Client: The target is a DUF2521 family protein from Bacillaceae, possibly just one domain of it.

Target sequence: MSQVVSIADKRREKKWDFERKMLRKIDIRKMEKNIQEWIKPIMPFHLQAYPFLIDQCMDVVIDAFLLGTEYGKYGFKGEPLHQSKGRCFDVLAHLSHDLAATLSGWGNKGIEESTVIATDMLIGSWWEKGFNESYKAHKMRLV

Starting minibinder, 73 residues: MSVEELLREARESGLDGALTVLIEQYLTFEKDEKRLIEAIKRAARSGNPLHARVLISLLAVNIKDYAESQAAQ

Here is the predicted structure of the unmutated complex.
Amino acid sequence: MSQVVSIADKRREKKWDFERKMLRKIDIRKMEKNIQEWIKPIMPFHLQAYPFLIDQCMDVVIDAFLLGTEYGKYGFKGEPLHQSKGRCFDVLAHLSHDLAATLSGWGNKGIEESTVIATDMLIGSWWEKGFNESYKAHKMRLV
Amino acid sequence: MSVEELLREARESGLDGALTVLIEQYLTFEKDEKRLIEAIKRAARSGNPLHARVLISLLAVNIKDYAESQAAQ
């Protein structure tokens, strides 16, 4: 006798399945390299000295990527990427501010604006990568 | 144009010259790129060269990241 699965359970399973599909598109080594490239100007050598910072960056970057994957369907329906990104402004700003605060605790004084700009751009870049991967996934279902 | 060439040009011809070359070479500016360019201009006008160097480095990373994304399509 098959188990009864609630509607809420089916939605969670479908969402987890989609997220796993999207996460498989990430090359973790390329993500780490990309993070180091974005952070190096504000923190030369700090990621080598404090490897746990790379893990904290990875967590936030993955969250940004997954948020972007939620919006690729709107791009497939014709919404410009910038409009979808604008709908995520508060969440992206929160992620960026939290990461920038973390990095500033380990970084140089006097470059706080640069730190926020770097985290904004890193997080926005990975949001866009998630958006584009989800856009491609929706497009392929119609071809 | 490579990231190293962009950084050298920014040193030799001034930030406005380097930004003009970047615009012509990469053609598409997103909102975040315009914000970064304006921050570079502010840093240069205020006489804070370390801040300006960091921001130029971030612009170079952004250009490289964009180029890699286009090659993956």
């Amino acid at each position: 006798m098959s188990q009864v699965v609630s509607i809420a359970d089916k939605r969670r399973e479908k969402k987890w399945d989609f997220e796993r599909k999207m996460l498989r598109k990430i090359d973790i080594r390329k993500m780490e390299k990309n993070i180091q490239e974005w952070i190096k100007p504000i923190m030369p050598f700090h990621l080598q000295a404090y490897p746990f910072l790379i893990d904290q960056c990875m967590d936030v970057v993955i969250d940004a990527f997954l948020l972007g994957t939620e919006y690729g369907k709107y791009g497939f329906k014709g919404e410009p990427l910038h409009q979808s990104k604008g709908r995520c402004f508060d969440v992206l700003a929160h992620l960026s501010h939290d990461l920038a605060a973390t990095l500033s605790g380990w970084g140089n004084k006097g470059i706080e604006e640069s730190t926020v700009i770097a985290t904004d751009m890193l997080i926005g870049s990975w949001w866009e990568k998630g958006f584009n991967e989800s856009y491609k996934a929706h497009k392929m279902r119609l071809v | 144009m490579s990231v190293e060439e962009l950084l050298r040009e920014a040193r030799e011809s001034g930030l406005d010259g380097a930004l003009t070359v970047l615009i012509e070479q990469y053609l598409t500016f997103e909102k975040d790129e315009k914000r970064l360019i304006e921050a570079i201009k502010r840093a240069a006008r205020s006489g804070n060269p370390l801040h300006a160097r960091v921001l130029i480095s971030l612009l170079a990373v952004n250009i490289k990241d964009y180029a890699e994304s286009q090659a993956a399509q």

Where do the two meet?

Consultant: On a mostly helical surface of the target, where W38, P41, I117 and M121 lie among charged residues such as E37, E113 and D120. The binder faces it with its second and third helices. Every structure and binding outcome here is predicted, and none is measured.

Client: The starting design is our baseline until something beats it. Binder V54, in helix 3, rests against target P41. What does V54K do?

Consultant: Computed binding goes down, and the variant cannot be placed reliably on the target. A long, charged lysine probably suits the nonpolar proline ring less well than a compact valine.

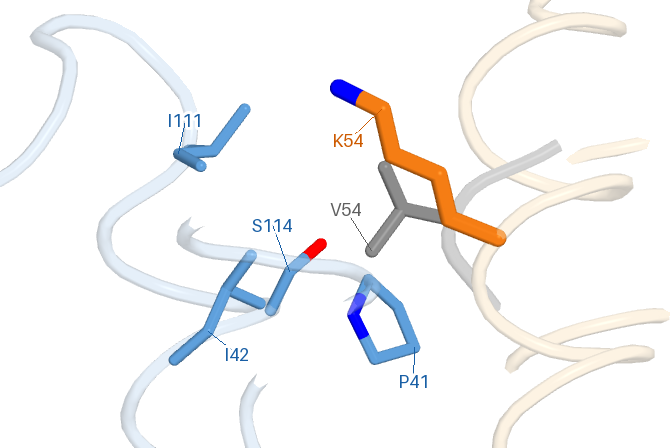
V54K laid onto the baseline pose near target P41, I42, I111 and S114, with the old side chain gray, the new one orange and target residues blue. In every panel, a dashed line is a polar contact in that particular model; only those that persist from model to model count as bonds in the text.

Client: Binder L58, one turn along, touches target P41, I117 and A118. How about L58M?

Consultant: It is a poorer predicted binder, with no dependable pose. Methionine is also hydrophobic, so the branched shape of leucine may be what matters.

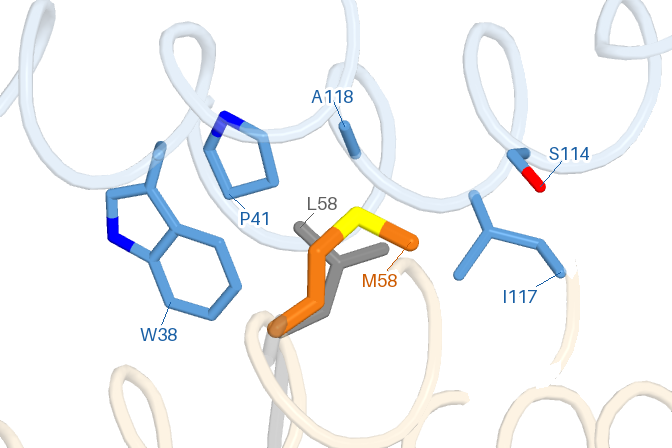
L58M with target W38, P41, S114, I117 and A118.

Client: And N62D? That helix 3 asparagine lies against target W38 and M121.

Consultant: The calculation disfavors it and leaves the new contacts uncertain. A negative charge is likely costly beside those largely nonpolar side chains.

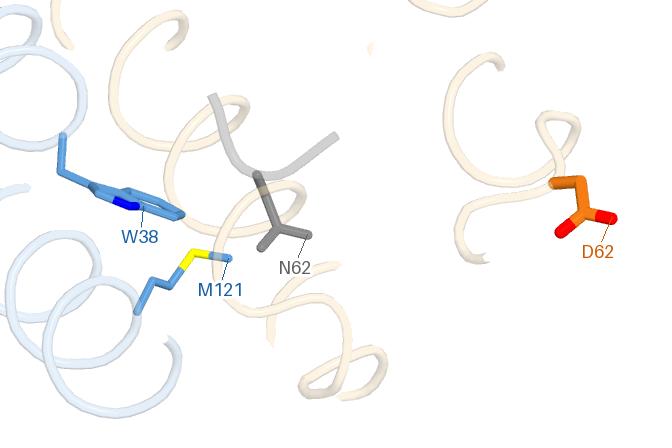
N62D laid onto the baseline pose beside target W38 and M121.

Client: Binder L55, also in helix 3, touches target I117. What happens with L55S?

Consultant: The substitution is predicted to weaken binding. No clear pose emerges, but a small, polar serine presumably cannot cover the isoleucine as leucine does.

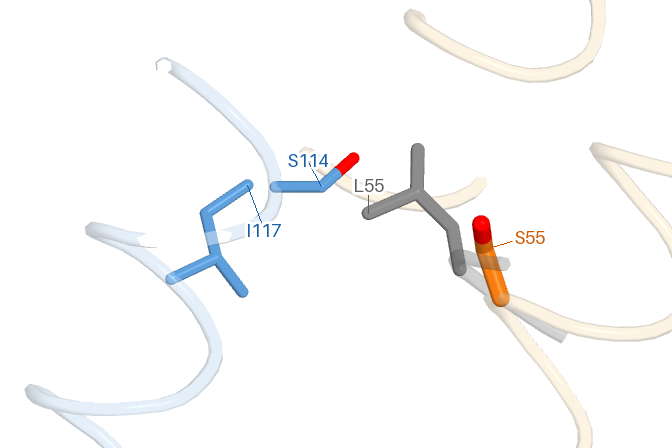
L55S overlaid on the baseline pose, with target S114 and I117.

Client: Back to binder N62, against target W38 and M121. What about N62Q?

Consultant: Computed binding is about the same, so the baseline stays. The pose is uncertain, which limits interpretation, though a neutral amide seems better tolerated here than aspartate.

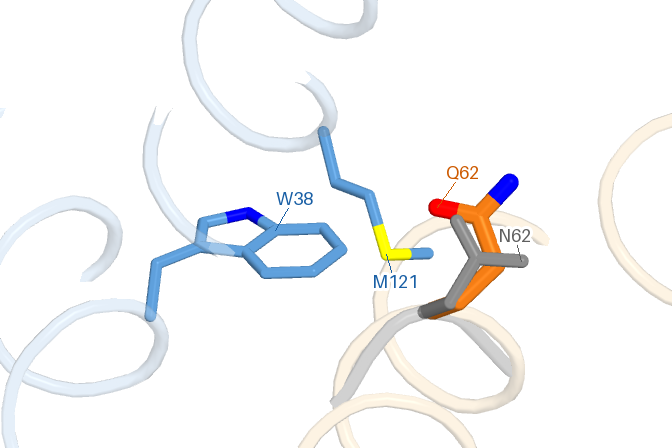
N62Q beside target W38 and M121.

Client: V54Y puts an aromatic ring where the binder's valine meets target P41. How does it fare?

Consultant: It is disfavored, and its placement is unresolved. Tyrosine and lysine are both larger and more polar than valine, so this spot may prefer a small hydrophobic group.

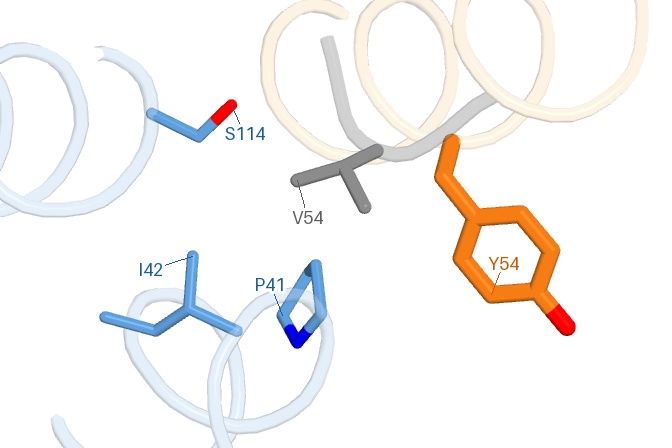
V54Y laid onto the baseline pose near target P41, I42 and S114.

Client: Binder S57, in helix 3, also touches target P41. What does S57A give?

Consultant: A poorer predicted binder, without a trustworthy pose. Alanine usually suits both helices and nonpolar neighbors, so the known contact does not explain this.

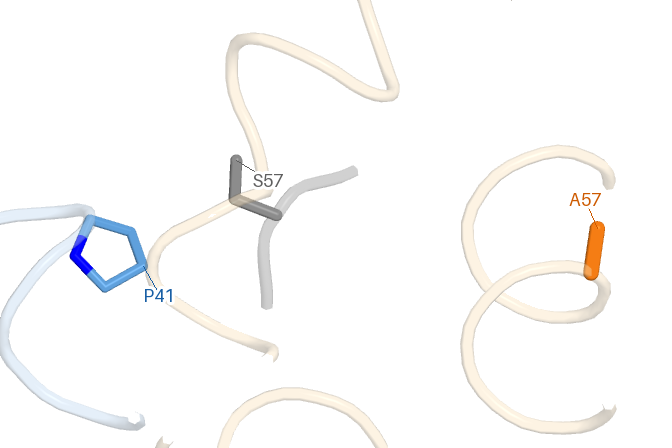
S57A overlaid on the baseline pose beside target P41.

Client: And V61A? The valine sits in helix 3 against target E37 and W38.

Consultant: Computed binding drops. The new contacts cannot be read with confidence, but losing two methyl groups plausibly leaves the tryptophan less well covered.

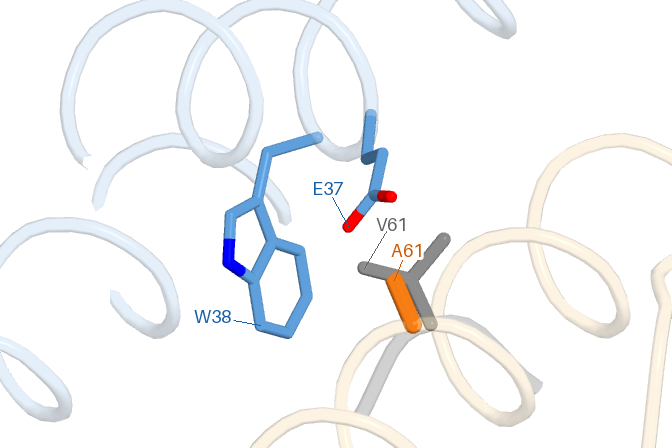
V61A with target E37 and W38.

Client: Binder H51, early in helix 3, touches and hydrogen-bonds to target E113 and S114. What about H51E?

Consultant: Computed binding goes up sharply, and this becomes the baseline. E51 lies against target I111 and S114 and hydrogen-bonds to the backbone of E113 and S114, as well as the S114 side chain. Those two residues sit near the start of a target helix, where free backbone NH groups welcome a carboxylate, which probably outweighs the like charge of E113. Elsewhere, binder D32 now meets target M121, binder R35 meets I117, and binder N48 hydrogen-bonds to the backbone of G110.

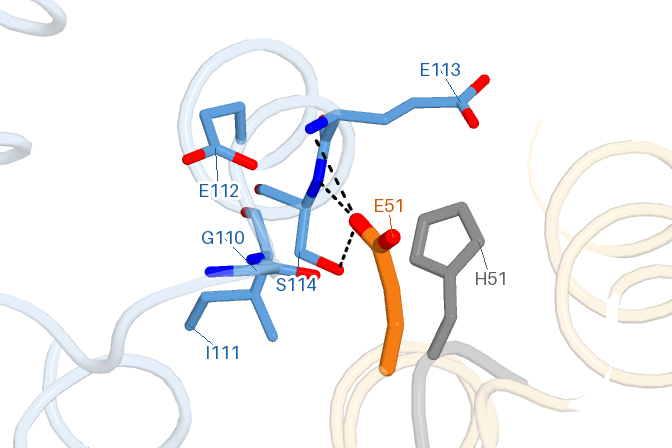
H51E with target G110, I111, E112, E113 and S114.

Client: With H51E carried forward, this round is E30R. Binder E30, in helix 2, has no lasting contact with the target.

Consultant: It is predicted to strengthen binding, making H51E+E30R the baseline. R30 has no lasting contact either. However, binder E24 gains target L81, and binder T28 touches and hydrogen-bonds to target E128, while binder L50 loses target N108. The effect looks indirect, perhaps through a changed charge balance that alters how helix 2 settles.

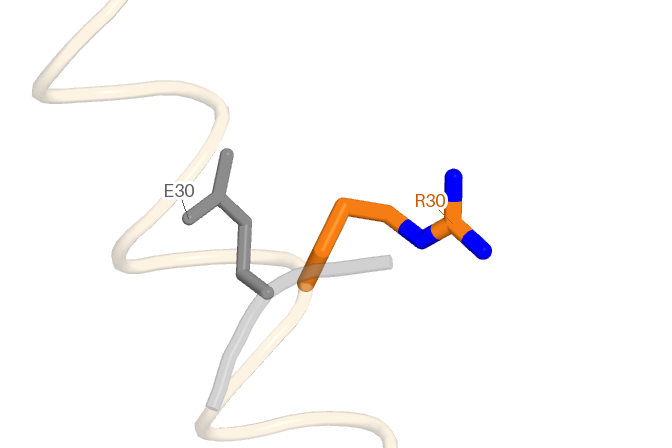
E30R, with no target residue close enough to be drawn.

Client: In this baseline, binder N62 touches target W38 alone. What does N62E do?

Consultant: Computed binding falls steeply. E62 reaches both W38 and M121, but the pose shifts, and binder E24 and T28 lose target L81 and E128. Both acids are disfavored here while glutamine makes little difference, which points to charge, although the baselines differ.

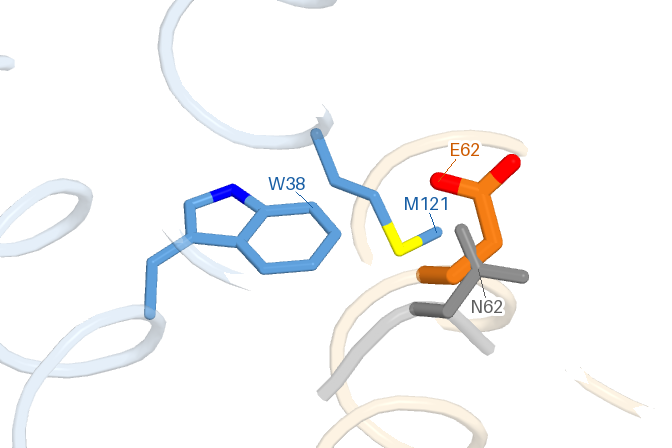
N62E beside target W38 and M121.

Client: Binder E51 touches target I111, E113 and S114, with hydrogen bonds to the latter two. How about E51D?

Consultant: That is a far poorer predicted binder. D51 only grazes S114, and the pose moves. Binder N62 picks up target M121, but the E24 and T28 contacts with target L81 and E128 go. Aspartate keeps the charge but is one carbon shorter, probably too short to make the same hydrogen bonds.

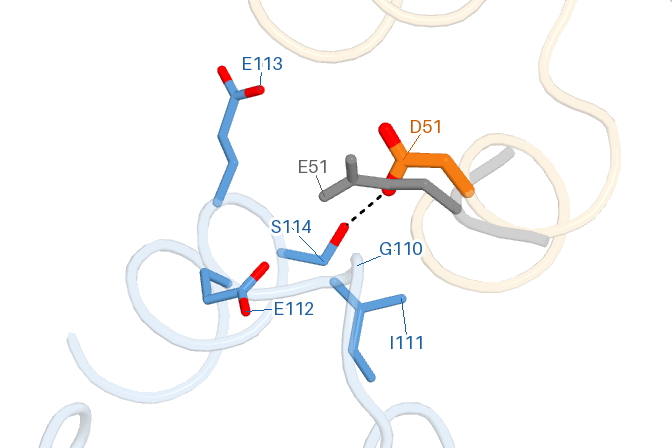
E51D with target residues G110 through S114.

Client: Binder D65, late in helix 3, hydrogen-bonds to target N34 and S125 and leans on W38. And D65N?

Consultant: The calculation disfavors it. N65 keeps those same contacts, yet binder E24 and T28 again lose target L81 and E128. The local contacts do not explain that. Charge may contribute, since D65 pairs with target K129 in the starting design, though not in this baseline.

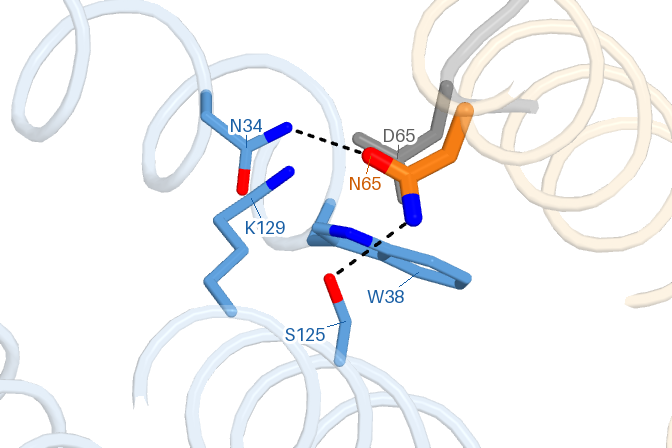
D65N with target N34, W38, S125 and K129.

Client: Its neighbor, binder K64, lies against target E37 and forms a salt bridge with it. What comes of K64E?

Consultant: Computed binding is essentially unchanged, and the baseline keeps lysine. E64 has no persistent target contact. The salt bridge seems to be worth little, perhaps because water competes for both partners.

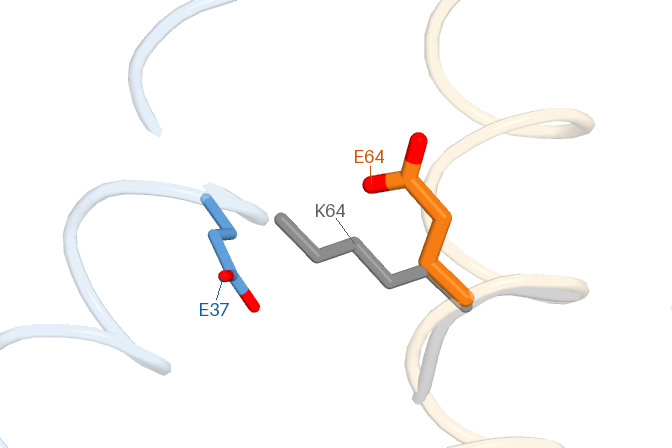
K64E beside target E37.

Client: Binder R35, in helix 2, touches target I117, D120 and M121 and forms a salt bridge with D120. What about R35E?

Consultant: It is predicted to weaken binding greatly, and no reliable pose remains. Glutamate would face D120 with a like charge and would probably cover less of the nonpolar surface beside it.

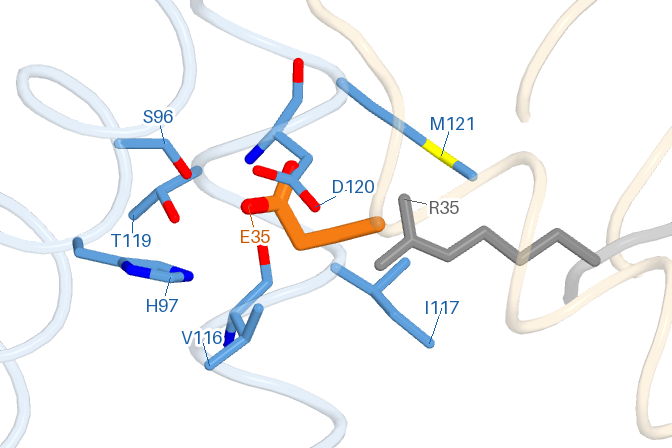
R35E laid onto the baseline pose, with target residues including V116, I117, D120 and M121.

Client: E51W replaces the binder glutamate that hydrogen-bonds to target E113 and S114 beside I111. How does that fare?

Consultant: It is strongly disfavored, with its position on the target in doubt. Tryptophan is bulky and cannot accept those hydrogen bonds. Taken with histidine and aspartate, it suggests that the site rewards a carboxylate at glutamate's reach.

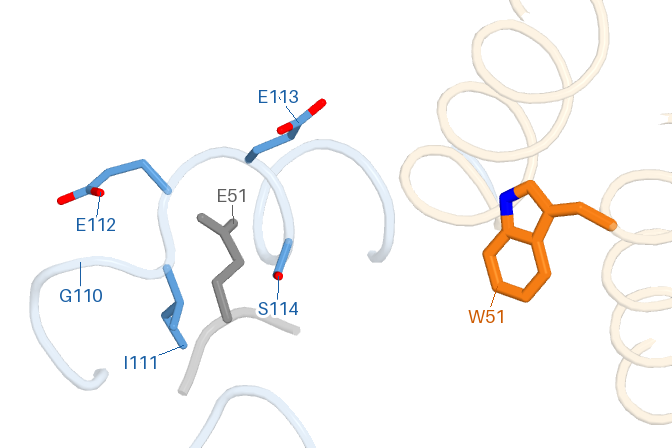
E51W overlaid on the baseline pose, with target residues G110 through S114.

Client: And R35K, where the binder's arginine spans target I117, D120 and M121?

Consultant: Computed binding goes down a long way. K35 holds no stable contact, the pose shifts, and binder E24 and T28 part from target L81 and E128. Positive charge alone appears insufficient. Arginine's length and flat guanidinium group probably let it pair with D120 while covering the hydrophobic neighbors.

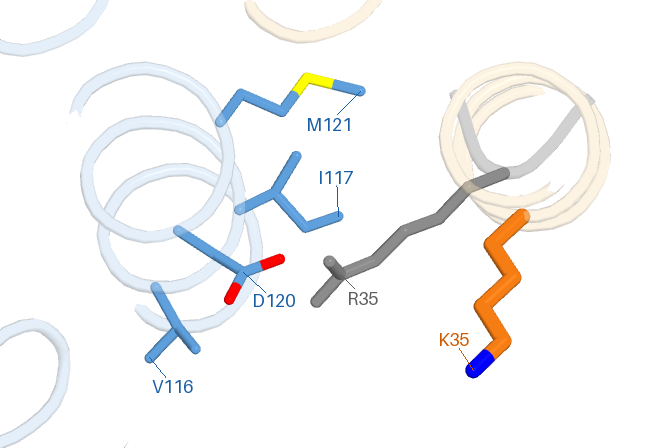
R35K with target V116, I117, D120 and M121.

Client: Binder V21, in helix 2, touches target Y135. What does V21A do?

Consultant: It makes a much poorer predicted binder. A21 keeps no regular contact with the target, so alanine is likely too short to reach the tyrosine ring.

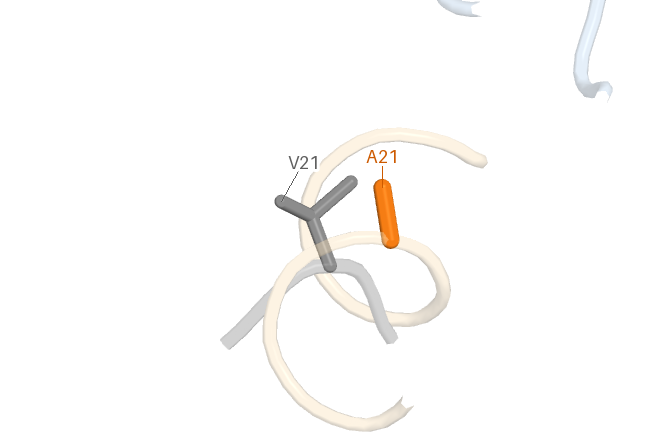
V21A with the baseline binder laid onto the new pose and no target residue close enough to be drawn.

Client: Which design comes out best overall?

Consultant: H51E+E30R, a far better predicted binder than the start, with a confidently modelled interface.

Its sequence: MSVEELLREARESGLDGALTVLIEQYLTFRKDEKRLIEAIKRAARSGNPLEARVLISLLAVNIKDYAESQAAQ

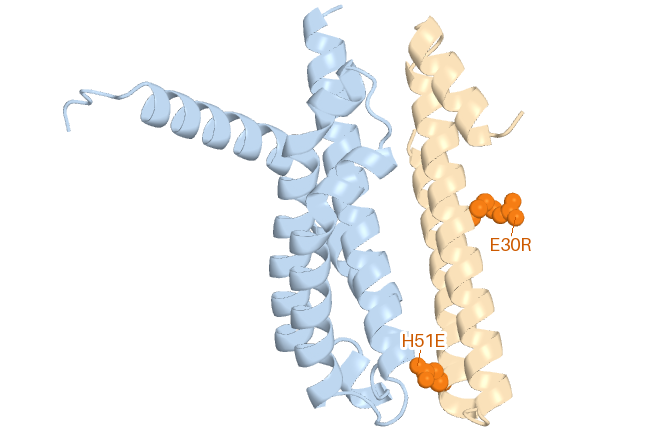
The whole final complex, with the target pale blue, the binder pale orange and the H51E+E30R side chains as orange spheres.

Client: So what does this target want from a binder?

Consultant: The predictions favor two very specific side chains on the binder. One is glutamate at 51, reaching the target backbone at E113 and S114. The other is arginine at 35, pairing with target D120 across I117 and M121. Even their closest relatives, aspartate and lysine, are strongly disfavored.

They also favor keeping the binder's branched hydrophobic residues: V54, L55, L58 and V61 over the target surface around W38, P41 and S114, and V21 against target Y135. Binder position 62 does best with a neutral amide, 57 with serine over alanine, and 65 with aspartate over asparagine. Arginine at 30 helps, apparently indirectly, while 64 tolerates a charge reversal.

What they disfavor is an acid at 62, a large polar group at 54, methionine at 58, and smaller side chains at 21, 55 or 61. Charge pairing alone is a poor guide here, since the largest computed gain puts a glutamate next to another glutamate, where the target backbone offers it hydrogen bonds.